# Side-chain swaps in a minibinder against 3-dehydroquinate dehydratase

Target, 3-dehydroquinate dehydratase from Gammaproteobacteria: MNILVLNGPNLNLLGKREPEIYGSKTLEAILAELTDYANSQNVMLFHFQSNAEHELIDRIQSTLLDSAASNAPIDAIIINPAAFTHTSVALRDALLSVNLPFIEVHLSNVHKRESFRHHSYFSDIAQGVIVGLGEQGYRFALDALITTLQNKNKN

Starting minibinder, 79 residues: GPPFDPDDDNDEWAMVEFRVEDEDDDDGGEDYFIFTFYLQTETGETALEIEATPAGARSPAFRAFLDLLLRAVDAWLNR

The binder's first strand pairs with the target through backbone hydrogen bonds to target Gln127, Val129 and Val131. Its second helix lies against a helical surface that includes target Phe140, Ala144 and Thr147. Between these elements sit the nonpolar target residues Ile103 and Ile130, while a target loop carrying Asn109, His111 and Lys112 meets the beginning of the binder's strand.

Every structure and outcome here is computed, and none is measured. Each candidate is compared with the reference, meaning the best design so far, which is initially the starting sequence.

Candidate 1. For Asp9Glu, the model predicts essentially unaltered binding. This binder loop residue only grazes target Lys112, whether it is aspartate or glutamate. The swap keeps the negative charge and adds a little reach, but the extra length finds no firmer contact. Asp9 stays.

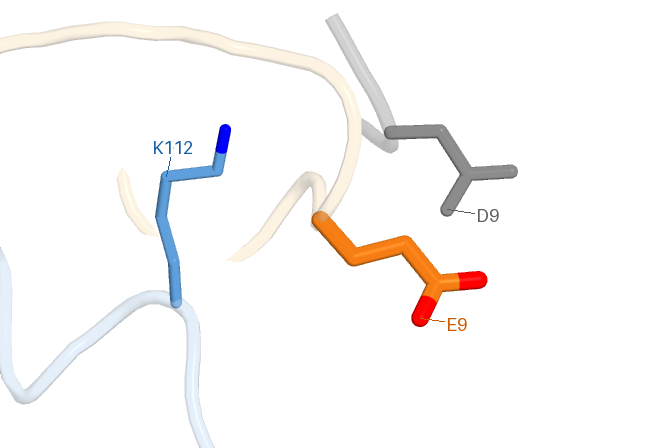
Asp9Glu near target Lys112, with the old binder laid onto the new pose, the old side chain gray, the new one orange and the target blue. In every panel, a dashed line is a polar contact in that particular model; the text counts only contacts that most of the models share.

Candidate 2. Val16Trp/Phe18Ile is predicted to make a worse binder. In the reference strand, Val16 rests on target Ile130, and Phe18 on target Ile103, Ile130 and Ala144. The candidate cannot be placed reliably, so its contacts are unknown. One side chain grows while the other loses its ring, and either change, or their combination, could be responsible. Neither is kept.

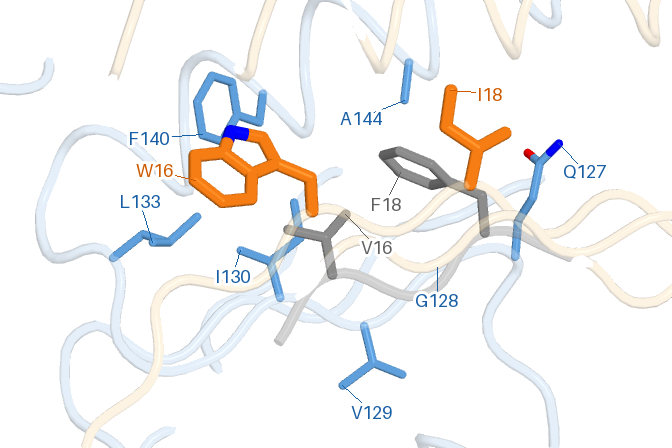
Val16Trp/Phe18Ile laid onto the earlier design's pose, with target Gln127 to Ile130, Leu133, Phe140 and Ala144.

Candidate 3. Should Phe65Lys be adopted, the target is expected to be held more weakly. Phe65, on the binder's second helix, covers target Ala144, Thr147 and Thr148. With lysine, no dependable arrangement of the complex emerges. A flexible, charged side chain probably suits this uncharged patch poorly, because burying a charge strips away its water. Phe65 remains.

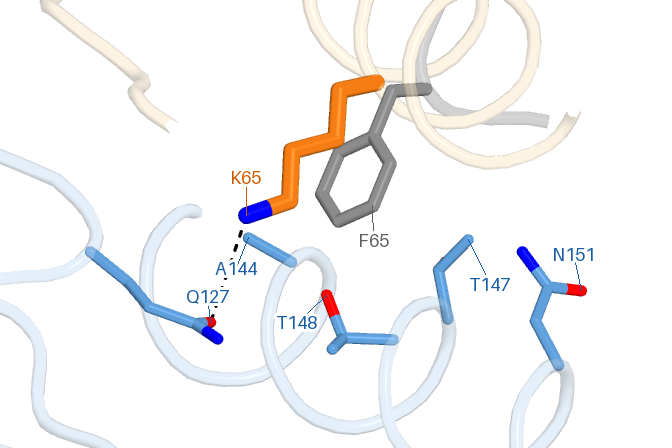
Phe65Lys with target Gln127, Ala144, Thr147, Thr148 and Asn151.

Candidate 4. Phe18Val is expected to leave the complex about as stable as before. The ring's packing against target Ile103, Ile130 and Ala144 gives way to glancing contact with Gln127, Gly128 and Phe140. Binder Trp76 meanwhile gains contact with target Gln136, which may offset part of the loss. The reference is unchanged.

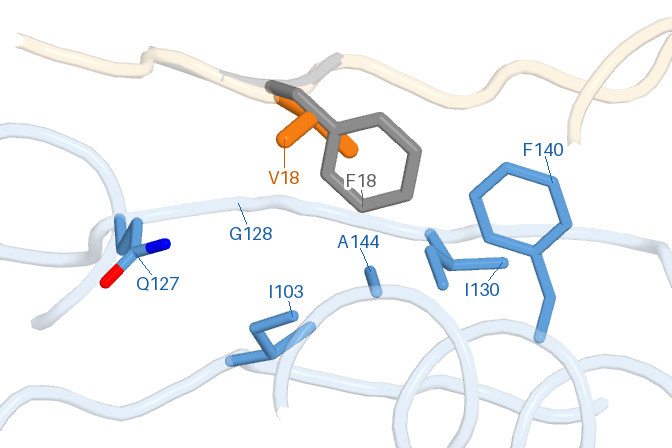
Phe18Val among target Ile103, Gln127, Gly128, Ile130, Phe140 and Ala144.

Candidate 5. Phe65His is modelled as binding more tightly than the reference. Histidine keeps the contacts with target Ala144 and Thr147 but gives up Thr148. Binder Ala61 also leaves target Asn151, and binder Ala72 leaves target Phe140. These losses do not explain the gain. Possibly a smaller ring that is polar but, unlike lysine, can readily stay neutral suits a surface of alanine and threonine. His65 is carried forward.

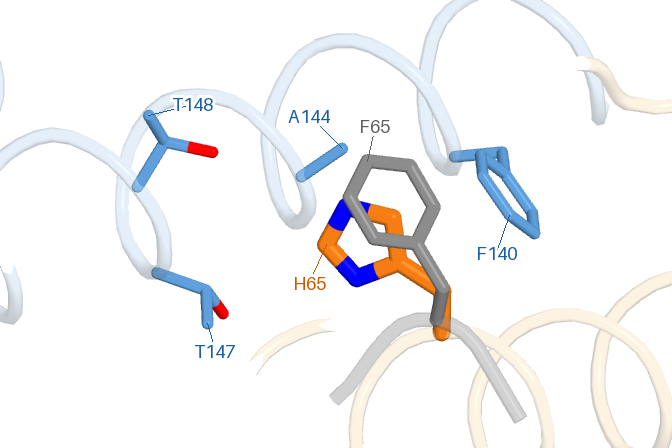
Phe65His with target Phe140, Ala144, Thr147 and Thr148, the old binder laid onto the new pose.

Candidate 6. Phe18Val, now alongside His65, seems to hurt predicted binding severely. In this reference, Phe18 lies against target Ile103, Gly128, Ile130, Phe140 and Ala144, whereas valine merely brushes Gln127, Gly128 and Phe140. Binder Arg19 loses its hydrogen bond to the backbone of target Asp124, and the helix trades contacts, gaining among others a hydrogen bond from His65 to target Thr148. Valine probably leaves the nonpolar hollow underfilled. Phe18 stays, and the contrast with candidate 4 shows that a swap's effect depends on its background.

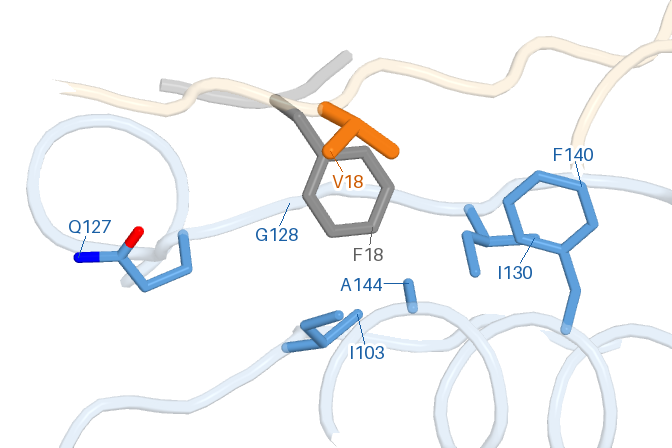
Phe18Val beside target Ile103, Gln127, Gly128, Ile130, Phe140 and Ala144.

Candidate 7. For Asp8Ser, the computed result is about the same binding. Asp8, in the binder loop, makes only marginal contact with target Lys112, and serine has no lasting target partner. An acid near a lysine can look useful, but so loose a pairing apparently contributes little. Asp8 is retained.

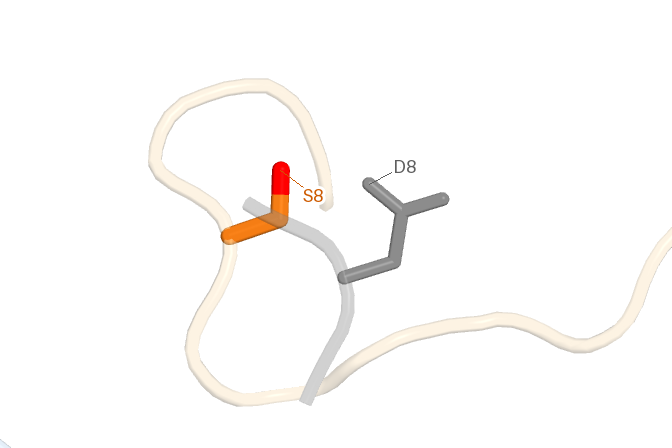
Asp8Ser, with no target residue close enough to be drawn.

Candidate 8. Met15Val/Ala72Met is probably a worse binder, according to the prediction. On the strand, valine preserves both the backbone hydrogen bond and the packing with target Val131. On the helix, methionine settles against target Phe140, which alanine only skimmed. However, binder Leu69 loses Phe140, His65 shifts from target Ala144 toward Thr148, and Trp13 stops packing against target Asn109. The larger residue at 72 may displace the helix, though the swaps are not tested separately. Both are dropped.

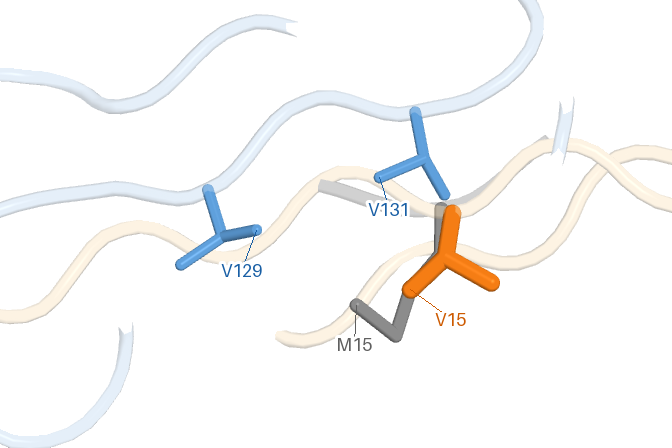
Met15Val with target Val129 and Val131.

Candidate 9. With Leu68Ile, the target is predicted to be held about equally tightly. Leucine on the binder helix touches target Phe140, Asp143 and Ala144, and isoleucine keeps all but Ala144. The two side chains share size and nonpolar character, and the position seems to tolerate their different branching. Leu68 stays.

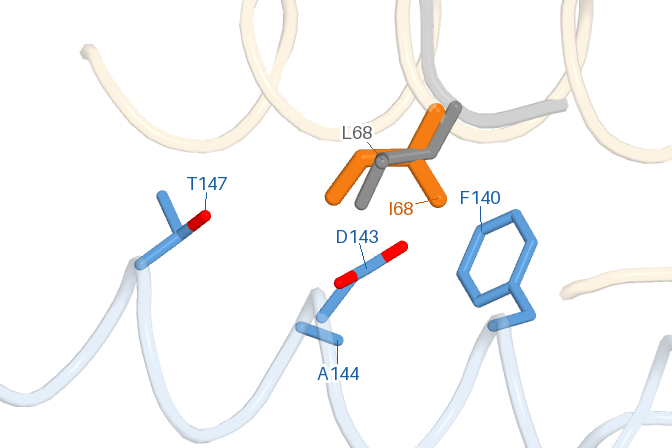
Leu68Ile against target Phe140, Asp143, Ala144 and Thr147.

Candidate 10. Asp11Val is expected to strengthen the complex. This residue, early in the binder's first strand, makes a backbone hydrogen bond to target Lys112 both before and after the swap. Elsewhere, the backbone of binder Asp8 gains a hydrogen bond to Lys112, and binder Glu21 forms a salt bridge with target Lys152. Valine favors strand geometry much more than aspartate does, so the benefit may come indirectly from a steadier strand. Val11 joins His65 in the reference.

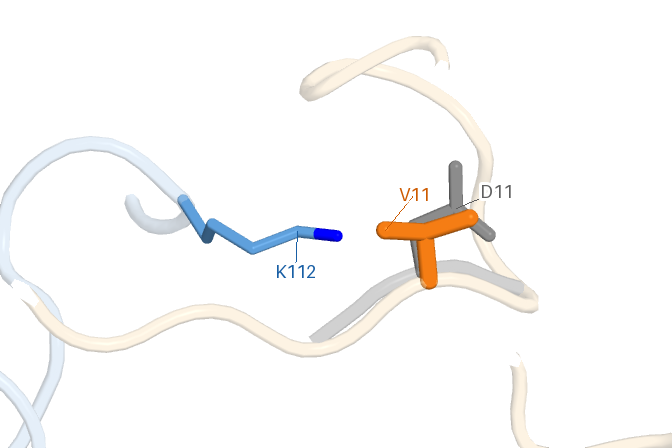
Asp11Val beside target Lys112.

Candidate 11. Phe18Tyr/Leu69Met is modelled as binding far more loosely than the reference. Before the swaps, Phe18 fills the hollow around target Ile103 and Ile130, and Leu69 on the helix leans on target Phe140. Afterwards, the binder has no trustworthy placement. Tyrosine may bury a hydroxyl without a partner, and flexible methionine may pack less well, but their effects cannot be separated. Neither is kept.

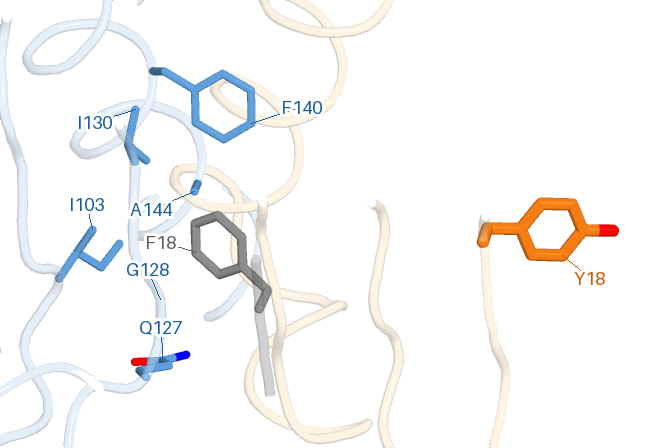
Phe18Tyr laid onto the earlier design's pose, with target Ile103, Gln127, Gly128, Ile130, Phe140 and Ala144.

Candidate 12. Met15Arg seems not to matter for predicted binding. Arginine loses methionine's packing against target Val131 but keeps the backbone hydrogen bond to it. Side chains alternate between the faces of a strand, so position 15 points away from the face bearing 14, 16 and 18. That may be why it accepts a charge. Met15 remains.

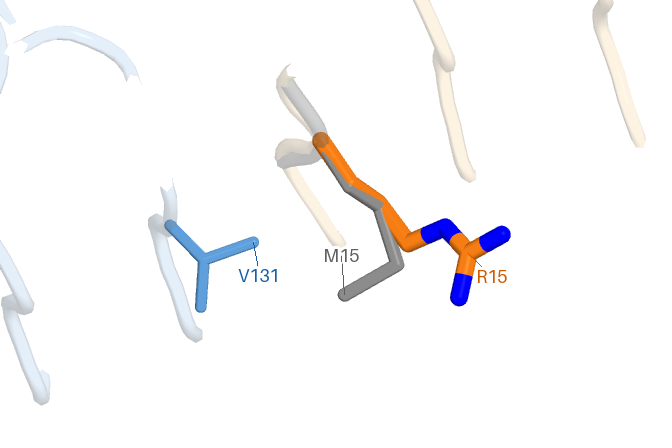
Met15Arg next to target Val131.

Candidate 13. For Ala14Lys/Val16Pro, the model predicts greatly impaired binding. In the reference strand, Ala14 fits against target Gly132 and Leu133, and Val16 against target Ile130 and Phe140. The candidate yields no reliable complex to inspect. Lysine may be too large and too charged for alanine's place, while proline restricts the backbone and lacks the amide hydrogen used in sheet pairing. Either could disrupt the strand, and both are discarded.

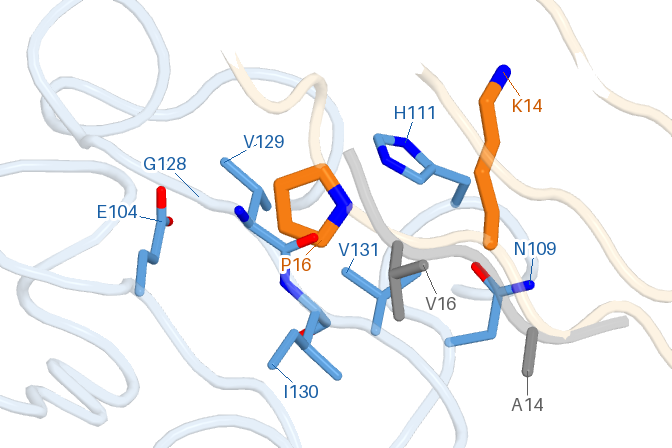
Ala14Lys/Val16Pro laid onto the earlier design's pose, with target Glu104, Asn109, His111 and Gly128 to Val131.

Candidate 14. Phe18Val, with Val11 and His65 both present, is predicted to make a worse binder. Again the ring's broad packing is replaced by faint contact with target Gln127, Gly128 and Phe140. The binder helix picks up contacts, His65 with target Phe140, Leu69 with Leu133 and Ala72 with Gln136, but these apparently do not make up for the missing bulk. Phe18 is retained.

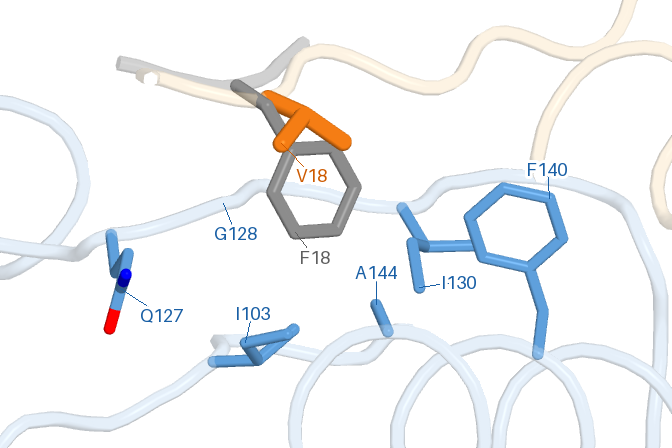
Phe18Val with target Ile103, Gln127, Gly128, Ile130, Phe140 and Ala144.

Candidate 15. Should Asp9Pro/Val16Trp be adopted, the target is expected to be held more tightly. Loop position 9 has no persistent target contact in either form. On the strand, tryptophan keeps valine's partners, target Ile130 and Phe140, and extends to Ile103, Gly128, Val129 and Ala144. It takes over much of the surface formerly covered by binder Phe18, which now meets target Gln127. This packing plausibly drives the gain, although proline could contribute by stiffening the loop. Trp16 also appeared in candidate 2, but with Ile18 and in an earlier background. Both swaps enter the reference.

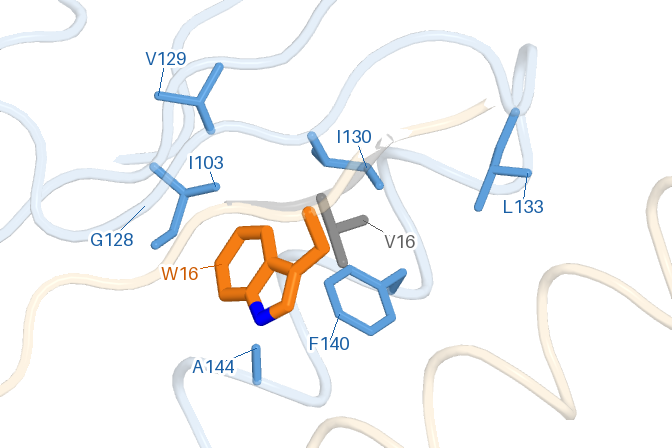
Val16Trp among target Ile103, Gly128, Val129, Ile130, Leu133, Phe140 and Ala144.

Candidate 16. Trp16Val/Ala72Phe is expected to weaken the complex. Strand position 16 retreats to target Ile130 and Phe140, while the new ring on the helix reaches target Gln136 and Arg139 as well as Phe140. Aromatic bulk at 72 apparently does not replace aromatic bulk at 16, and it may carry a cost of its own. The reference keeps Trp16 and Ala72.

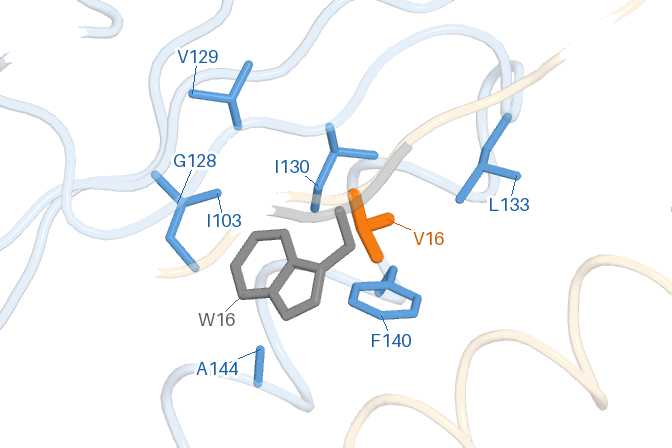
Trp16Val among target Ile103, Gly128, Val129, Ile130, Leu133, Phe140 and Ala144.

The best design overall is candidate 15: GPPFDPDDPNVEWAMWEFRVEDEDDDDGGEDYFIFTFYLQTETGETALEIEATPAGARSPAFRAHLDLLLRAVDAWLNR

It carries Asp9Pro/Asp11Val/Val16Trp/Phe65His, is predicted to bind far better than the start, and has a confidently modelled interface.

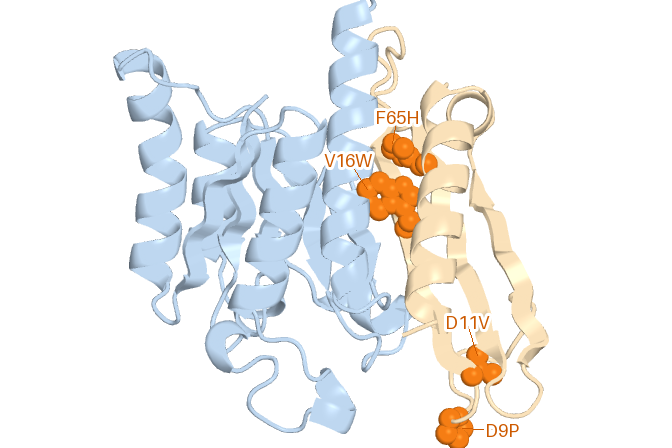
The whole final complex, with the target pale blue, the binder pale orange and the side chains that differ from the start as orange spheres.

Against this target, the predictions favor an intact pairing strand, with the backbones of binder residues 15, 17 and 19 bonded to target Val131, Val129 and Gln127. Valine is preferred to aspartate at binder position 11. The hollow lined by target Ile103, Ile130, Phe140 and Ala144 appears best served by a large aromatic side chain, here Trp16 with Phe18 beside it. Binder Trp13 covers the loop around target Asn109, and binder Glu17 and Glu49 form salt bridges with target Arg117 and Arg113 respectively, though no swap tests these roles.

On the binder helix, the predictions favor histidine at 65 over phenylalanine, disfavor lysine there, and accept leucine or isoleucine at 68 against target Phe140. Single swaps at 8, 9 and 15 make little difference. Shrinking Phe18 is neutral at best and often costly. Lysine at 14, proline at 16, tyrosine at 18, methionine at 69 and large residues at 72 are also best avoided, with the caution that each appears only in an unfavorable pair of swaps.